# Tuning a minibinder against a YhcG N-terminal domain

The surface covered by this binder is a patch of aromatic and aliphatic side chains, presented by several helices and bordered by loops and polar residues. It belongs to a YhcG N-terminal domain-containing protein from unclassified Deltaproteobacteria.

Target sequence: MSDLATSPDYRAFLAELKARVRHAQLRAALSVNQEMILLYWSIGQDIRAQQAALGWGSKVIPLLAQYLRVAFPDMRGFSERNLRFMRQFAEVWPDPAIVKQLVSQLRLWG

Starting binder, a helical miniprotein of 81 residues: MSLKEKEKAKVAKEAKKMKKEIKETDDKYVKIMGIMALVNLLKKYGLYDLLKEYVKSVLEEMKSPENQEELMKIVEIILKL

A model of the two together, with the target as the first chain:
């Protein structure tokens, strides 16, 4: 048993397995990053559309923050400030294809 | 003042507010989105001196050199679009 741990074949097997695990963890984390930014972008687009169509003005974001925090108490993204940024981001970056391209290049991390 | 000059002044005021709020944001995804929006807005209006100053200011407050480096790569990509 202890001789197995020093075996070159076993060490190579372990190294490959570790690399495979790390690669999968990275892909999952990058996928979560992309999903969250795209979700927030879509929320920003919806806020823009409702403010333009219904003339709700300054009340849309405070009310939405209140209701989203109640519905999703474990999420930190739904403050008034964050919702305002989501709207601003969607205003500056209206093309979803470009947003997807840019976020696919992020390697950011927890 | 021309219409274009009035618009640049309005954008500079908005960018200053965005910079402050990006520094105060504790959600990493919103911070990333804020930086991307700020850079593209300042680029669109040719406010490159402000762009350099504000990007430096926001990135200096981050504690992770790796995150700073990755965000600079995104900024450079945006500047080339």
């Amino acid at each position: 048993m202890s001789d197995l741990a020093t075996s070159p074949d076993y060490r190579a097997f372990l190294a490959e397995l570790k690399a495979r695990v790390r690669h999968a963890q990275l892909r999952a984390a990058l996928s979560v990053n992309q999903e969250m930014i795209l979700l927030y972008w879509s929320i920003g687009q919806d806020i823009r559309a409702q403010q333009a169509a219904l003339g709700w003005g300054s009340k849309v974001i405070p009310l939405l923050a209140q209701y989203l925090r109640v519905a999703f108490p474990d999420m930190r993204g739904f403050s008034e400030r964050n919702l305002r940024f989501m709207r601003q981001f969607a205003e500056v970056w209206p093309d979803p294809a470009i947003v997807k391209q840019l976020v696919s290049q992020l390697r950011l991390w927890g | 003042m021309s219409l274009k000059e009035k618009e640049k002044a309005k954008v500079a005021k908005e960018a200053k507010k965005m910079k402050k709020e990006i520094k105060e944001t504790d959600d990493k995804y919103v911070k990333i989105m804020g930086i991307m929006a700020l850079v593209n807005l300042l680029k669109k209006y040719g406010l490159y001196d402000l762009l350099k100053e504000y990007v430096k200011s926001v990135l200096e407050e981050m504690k992770s050199p790796e995150n700073q480096e990755e965000l600079m790569k995104i900024v450079e990509i945006i500047l080339k679009l």

All structures and binding effects described here were computed, not measured. Each step mutated the baseline, meaning the best design up to that point, and was compared with it.

## Step 1: I32L

Binder I32, in helix 2, rested against target L106. Owing to I32L, the complex was predicted to strengthen.

Leucine kept that contact and also reached target W109. Nearby, binder M33 met target W41, and binder N67 formed a hydrogen bond to the backbone of target G110. Leucine branches farther from the backbone than isoleucine, which may have helped it reach the tryptophan. I32L entered the baseline.

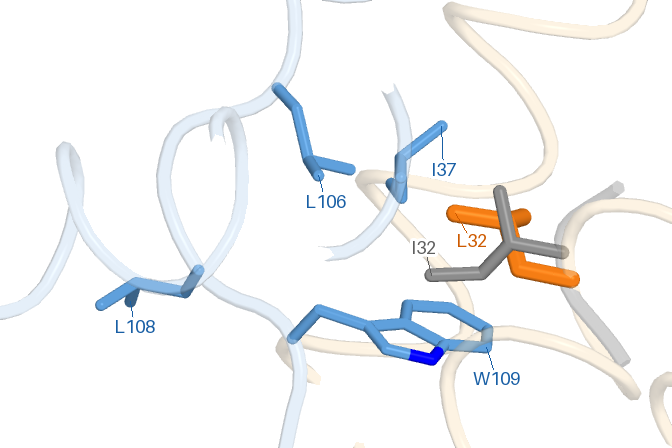
I32L near target I37, L106, L108 and W109, with the old side chain in gray, the new one in orange and target residues in blue. Only one of the repeated predictions is pictured each time, with dashes for its possible hydrogen bonds; the description keeps to bonds found in a majority of the models.

## Step 2: Y29I and V30Q

In helix 2, binder Y29 hydrogen-bonded to target N33 and lay against target M36, I37 and Y40, while binder V30 touched target Y40, N82 and F85. Consider Y29I with V30Q, which worsened predicted binding.

The isoleucine lost the hydrogen bond and target I37, and the glutamine lost target F85. Binder D27 also gave up its hydrogen bonds to target Y40 and the G77 backbone. Poorer nonpolar packing was a plausible cause, though either mutation could have been responsible. Both were discarded.

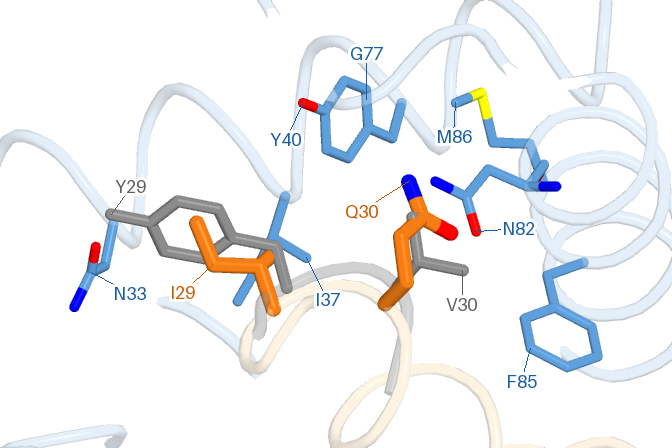
Y29I and V30Q with target N33, I37, Y40, G77, N82, F85 and M86.

## Step 3: N40V

Binder N40, farther along helix 2, sat against target V92 and W93. With N40V, the modelled complex seemed more loosely bound.

Valine touched the same residues, so local contacts did not explain the loss. The distant binder D27 lost its hydrogen bonds to target Y40 and G77, suggesting that the branched side chain had shifted the binder's seating. Asparagine stayed.

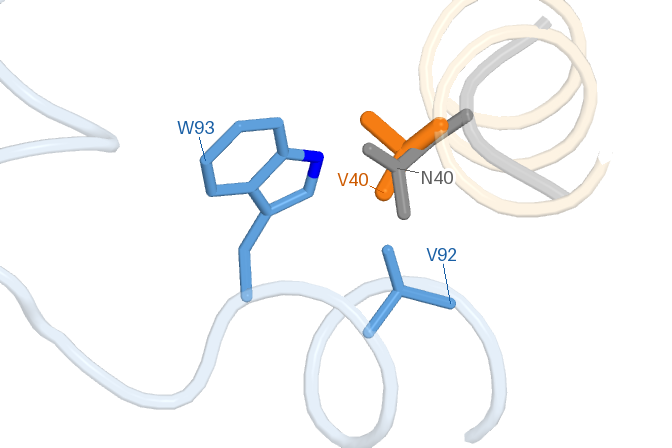
N40V beside target V92 and W93.

## Step 4: A37L and N67Q

Binder A37, in helix 2, only grazed target F89, V92 and W93. Binder N67, in helix 4, touched target W109 and hydrogen-bonded to the G110 backbone. One would expect the A37L and N67Q variant to bind the target far more tightly than the baseline.

Leucine settled against target Q88, F89 and V92, while glutamine bonded to the backbone of target L108. Binder E70 also bonded to that backbone, and binder M33 traded target W41 for M86. Leucine probably filled space that alanine had left empty, and the longer amide may have suited the loop, but neither was tested alone. Both joined I32L in the baseline.

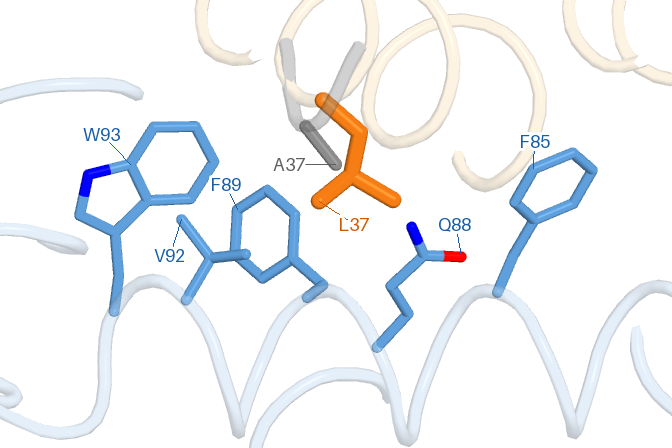
A37L with target F85, Q88, F89, V92 and W93.

## Step 5: K28P

Binder K28, at the start of helix 2, touched target G110 and made a backbone hydrogen bond with target W109. Owing to K28P, predicted binding neither rose nor fell appreciably.

Both interactions survived. Proline is often tolerated in the first turn of a helix, and the lysine's charge apparently added little. The baseline was unchanged.

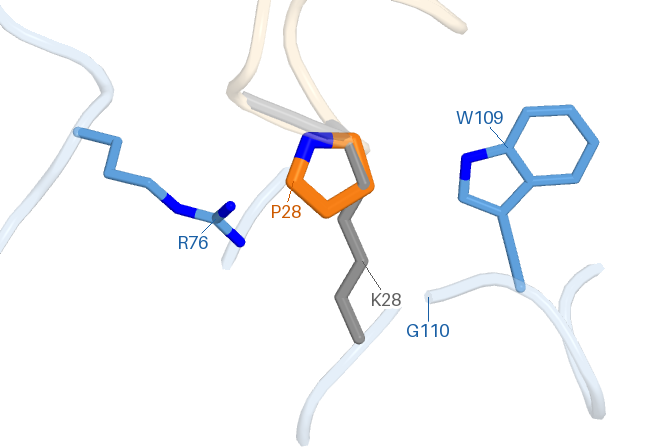
K28P near target R76, W109 and G110.

## Step 6: M33K

Binder M33, midway along helix 2, nestled among target I37, Y40, M86 and F89. Consider M33K, which made predicted binding far worse.

The mutant could not be placed reliably on the target, so its contacts were unknown. Lysine resembles methionine in length, but burying its charge among nonpolar groups would probably be costly. Methionine was retained.

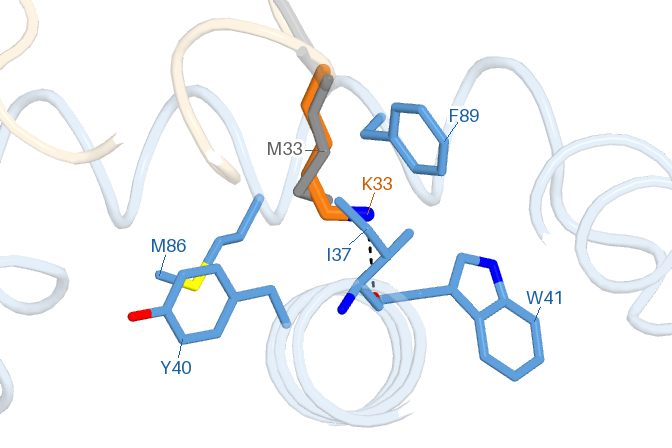
M33K with target I37, Y40, W41, M86 and F89.

## Step 7: N40H and Y48F

Binder N40 now leaned on target W93, while binder Y48, in helix 3, had no consistent partner on the target. With N40H and Y48F, the modelled complex seemed about as tightly bound as before.

Histidine touched target V92 as well as W93, and phenylalanine stayed clear of the interface. Together with the valine result, this suggested that position 40 accepted a flat, polar side chain more readily than a branched, nonpolar one. Neither mutation was kept.

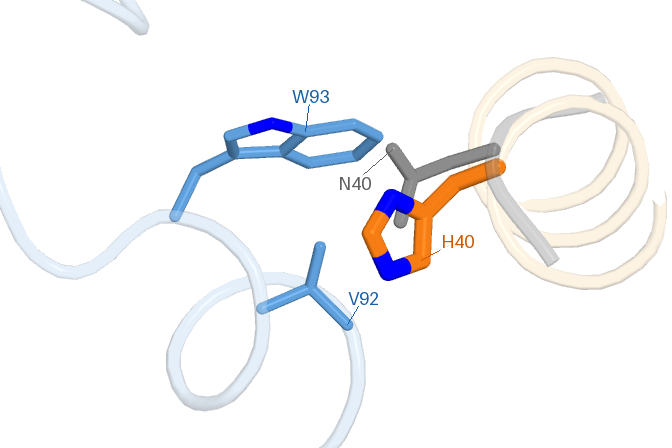
N40H beside target V92 and W93.

## Step 8: Y29F and E70Q

Binder Y29 still hydrogen-bonded to target N33. Binder E70, in helix 4, ran along the target loop from Q105 to L108, bonding to the R107 and L108 backbone. One would expect the Y29F and E70Q variant to bind about as tightly as the baseline.

Phenylalanine lost the hydrogen bond but preserved the ring's packing. Glutamine held target R107 and let go of L108, as did binder Q67, which met target W109 instead. The loop seemed to accommodate alternative arrangements. The baseline stood.

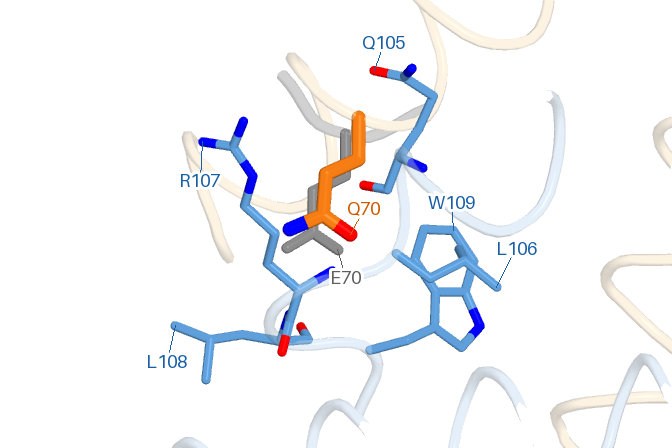
E70Q along target Q105, L106, R107, L108 and W109.

## Step 9: E21D and L32V

Binder E21, in helix 1, contacted target R81 and F85, and binder L32 contacted target L106 and W109. Owing to E21D and L32V, the complex was predicted to change little in strength.

Aspartate kept the same neighbors, as did valine, which added target I37. The shorter side chains apparently still reached what mattered, including the tryptophan first engaged from this position in step 1. Neither was adopted.

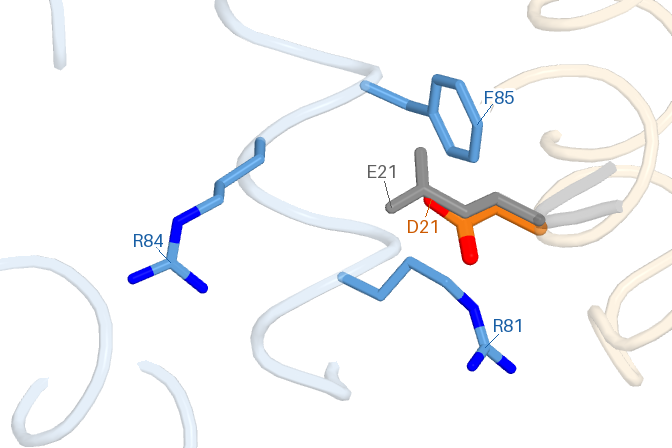
E21D near target R81, R84 and F85.

## Step 10: T25I and E70Q

Binder T25, in the loop before helix 2, brushed target R81, N82 and F85, while binder E70 held the backbone of target R107 and L108. Consider T25I with E70Q, which left predicted binding about the same.

Isoleucine rested on target F85, and this time glutamine bonded to both loop residues, suggesting that a negative charge was unnecessary there. However, binder E21 lost target R81 and binder Q67 lost its bond to target L108. Gains and losses may have cancelled, and the baseline remained.

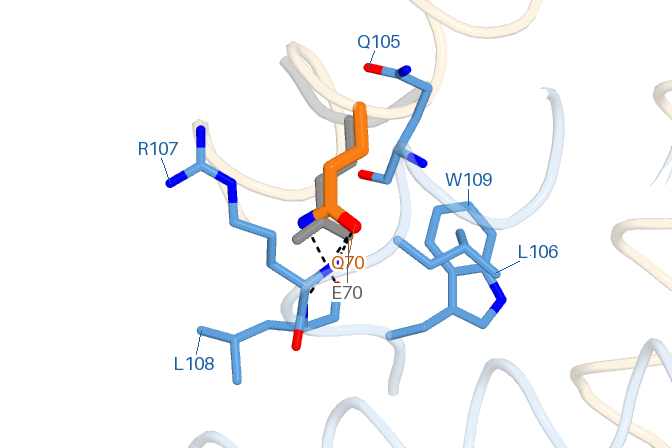
E70Q with target Q105, L106, R107, L108 and W109.

## Step 11: Y29F and I77K

Binder Y29 lay against target N33, M36, I37 and Y40, and binder I77, in helix 4, against target Q101 and L102. With Y29F and I77K, the overall complex seemed just as tightly bound in the prediction.

The ring kept its neighbors without its hydrogen bond. Lysine still touched target L102 and bonded to the Q101 backbone. At this probably more exposed site, its carbon chain could pack while its charge stayed near water. Neither mutation was carried forward.

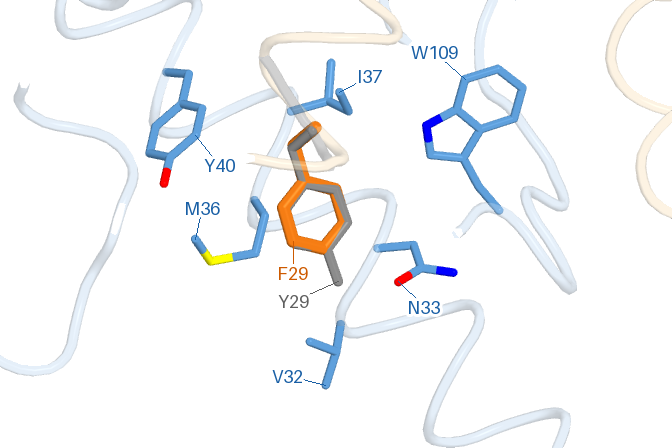
Y29F with target V32, N33, M36, I37, Y40 and W109.

## Step 12: Y29F

Here the only change was removal of the binder Y29 hydroxyl, the hydrogen-bonding partner of target N33. One would expect the Y29F variant to bind the target about as tightly as the baseline.

Phenylalanine again touched target N33, M36, I37 and Y40. With the mutation isolated, the hydrogen bond looked dispensable, and the ring seemed to supply the useful contact. Tyrosine stayed in the baseline.

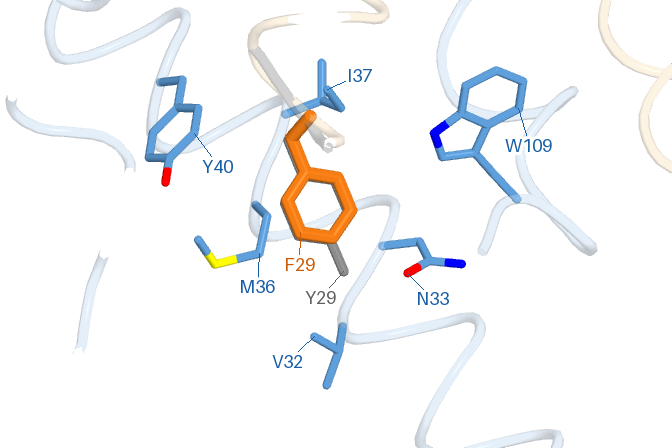
Y29F alone, near target V32, N33, M36, I37, Y40 and W109.

## Step 13: M33P and N40H

Binder M33 occupied the site formed by target I37, Y40, M86 and F89, and binder N40 touched target W93. Owing to M33P and N40H, the complex was predicted to weaken greatly.

Proline reached only target F89, while histidine met target V92 and W93. Since N40H had been tolerated in step 7, proline was the likelier cause: it left the site underfilled and could have distorted helix 2. Both were dropped.

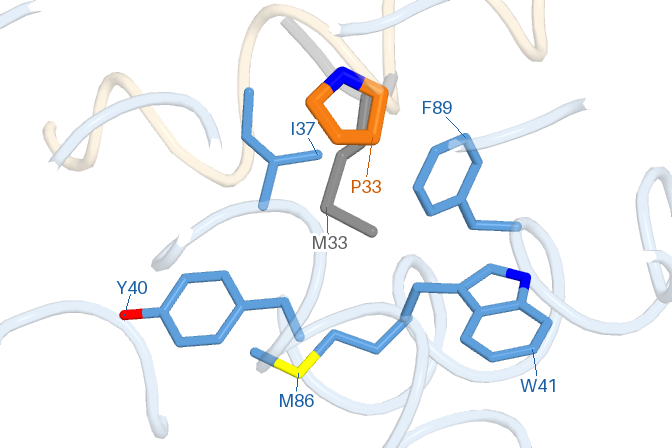
M33P with target I37, Y40, W41, M86 and F89.

## Step 14: L32Q and M33F

Binder L32 touched target L106 and W109, next to binder M33 in its nonpolar site. Consider L32Q with M33F, which left modelled binding roughly where it was.

Glutamine lost target L106 but kept W109, touched I37 and hydrogen-bonded to N33. Phenylalanine lay among target Y40, F85, M86 and F89. Unlike lysine or proline, it offered nonpolar bulk, which probably explained its acceptance, although the two mutations may have offset each other. The baseline was unchanged.

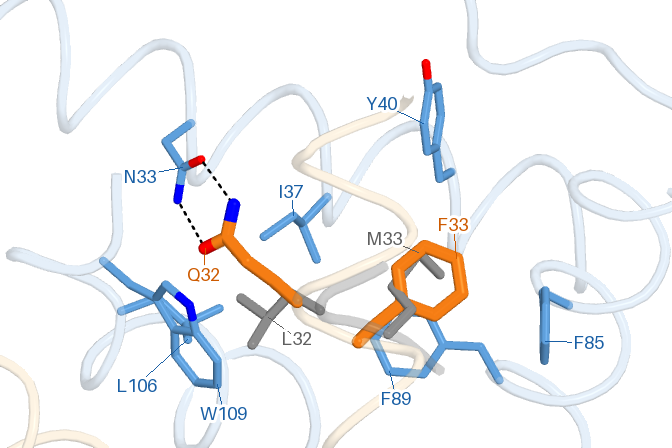
M33F and L32Q with target N33, I37, Y40, F85, F89, L106 and W109.

## Step 15: V30L

Binder V30 fitted between target Y40, N82 and F85. With V30L, the predicted complex seemed more loosely bound.

Leucine reached target G77 and M86 but lost F85, and binder D27 came away from target R76 and G77. The variant carrying V30Q had likewise lost the F85 and G77 contacts, suggesting that longer side chains crowded this spot regardless of polarity. Valine was retained.

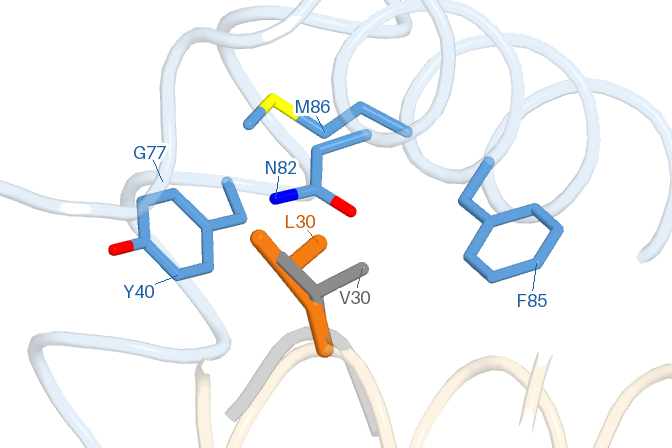
V30L with target Y40, G77, N82, F85 and M86.

## Step 16: L37K and K73I

Binder L37 lay against target Q88, F89 and V92, and binder K73, in helix 4, touched target Q105. One would expect the L37K and K73I variant to bind far more weakly than the baseline.

The new lysine hydrogen-bonded to target Q88 but lost F89, whereas the isoleucine kept target Q105. Binder I22 also lost target F85, and binder M33 lost target M86. A charge replacing leucine on this hydrophobic patch was the more plausible cause, though it was not isolated. Neither mutation was kept.

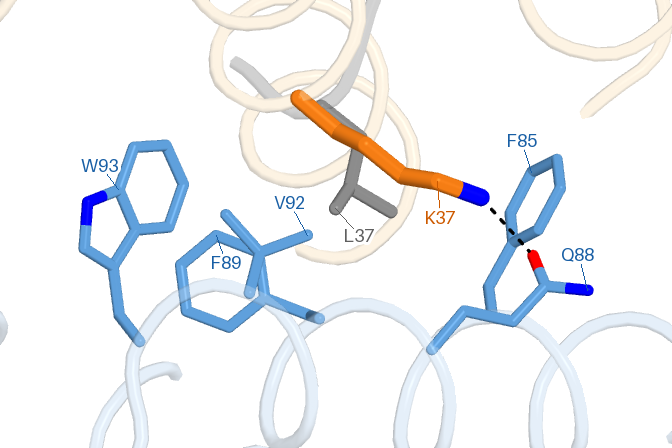
L37K with target F85, Q88, F89, V92 and W93.

## The final design

The best design came from step 4 and carried I32L, A37L and N67Q. It had a confidently modelled interface and was predicted to bind far better than the starting binder.

Final sequence: MSLKEKEKAKVAKEAKKMKKEIKETDDKYVKLMGIMLLVNLLKKYGLYDLLKEYVKSVLEEMKSPEQQEELMKIVEIILKL

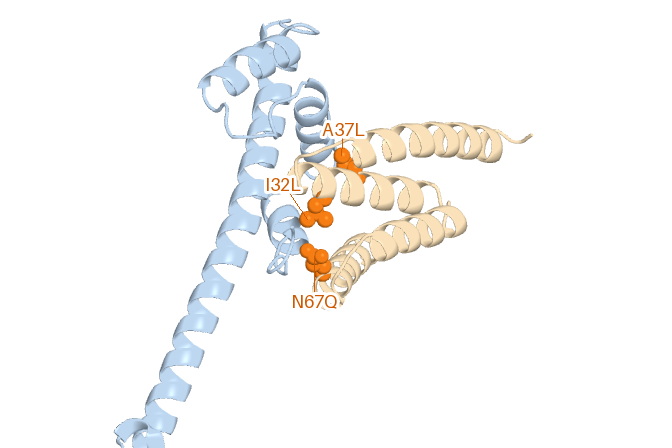
The whole final complex, with the target in pale blue, the binder in pale orange and the side chains that differ from the start as orange spheres.

## What this target wants from a binder

The predictions favored a well-fitted, nonpolar face on binder helix 2. Position 33 suited a large hydrophobic residue among target Y40, M86 and F89, and position 30 a compact valine against target F85. Position 29 did equally well with tyrosine or phenylalanine. Leucine at 32 helped, probably by reaching target W109, although valine and glutamine were tolerated in paired changes.

The largest predicted gain combined leucine at binder position 37, against target F89 and V92, with glutamine at 67, bonded to the target L108 backbone. Binder position 70 engaged the same loop with either an acid or an amide.

The predictions argued against lysine at binder position 33, longer side chains at 30 and valine at 40. On the evidence of paired changes, proline at 33 and lysine at 37 also looked worth avoiding, as did any change that pulled binder D27 away from target Y40 and G77.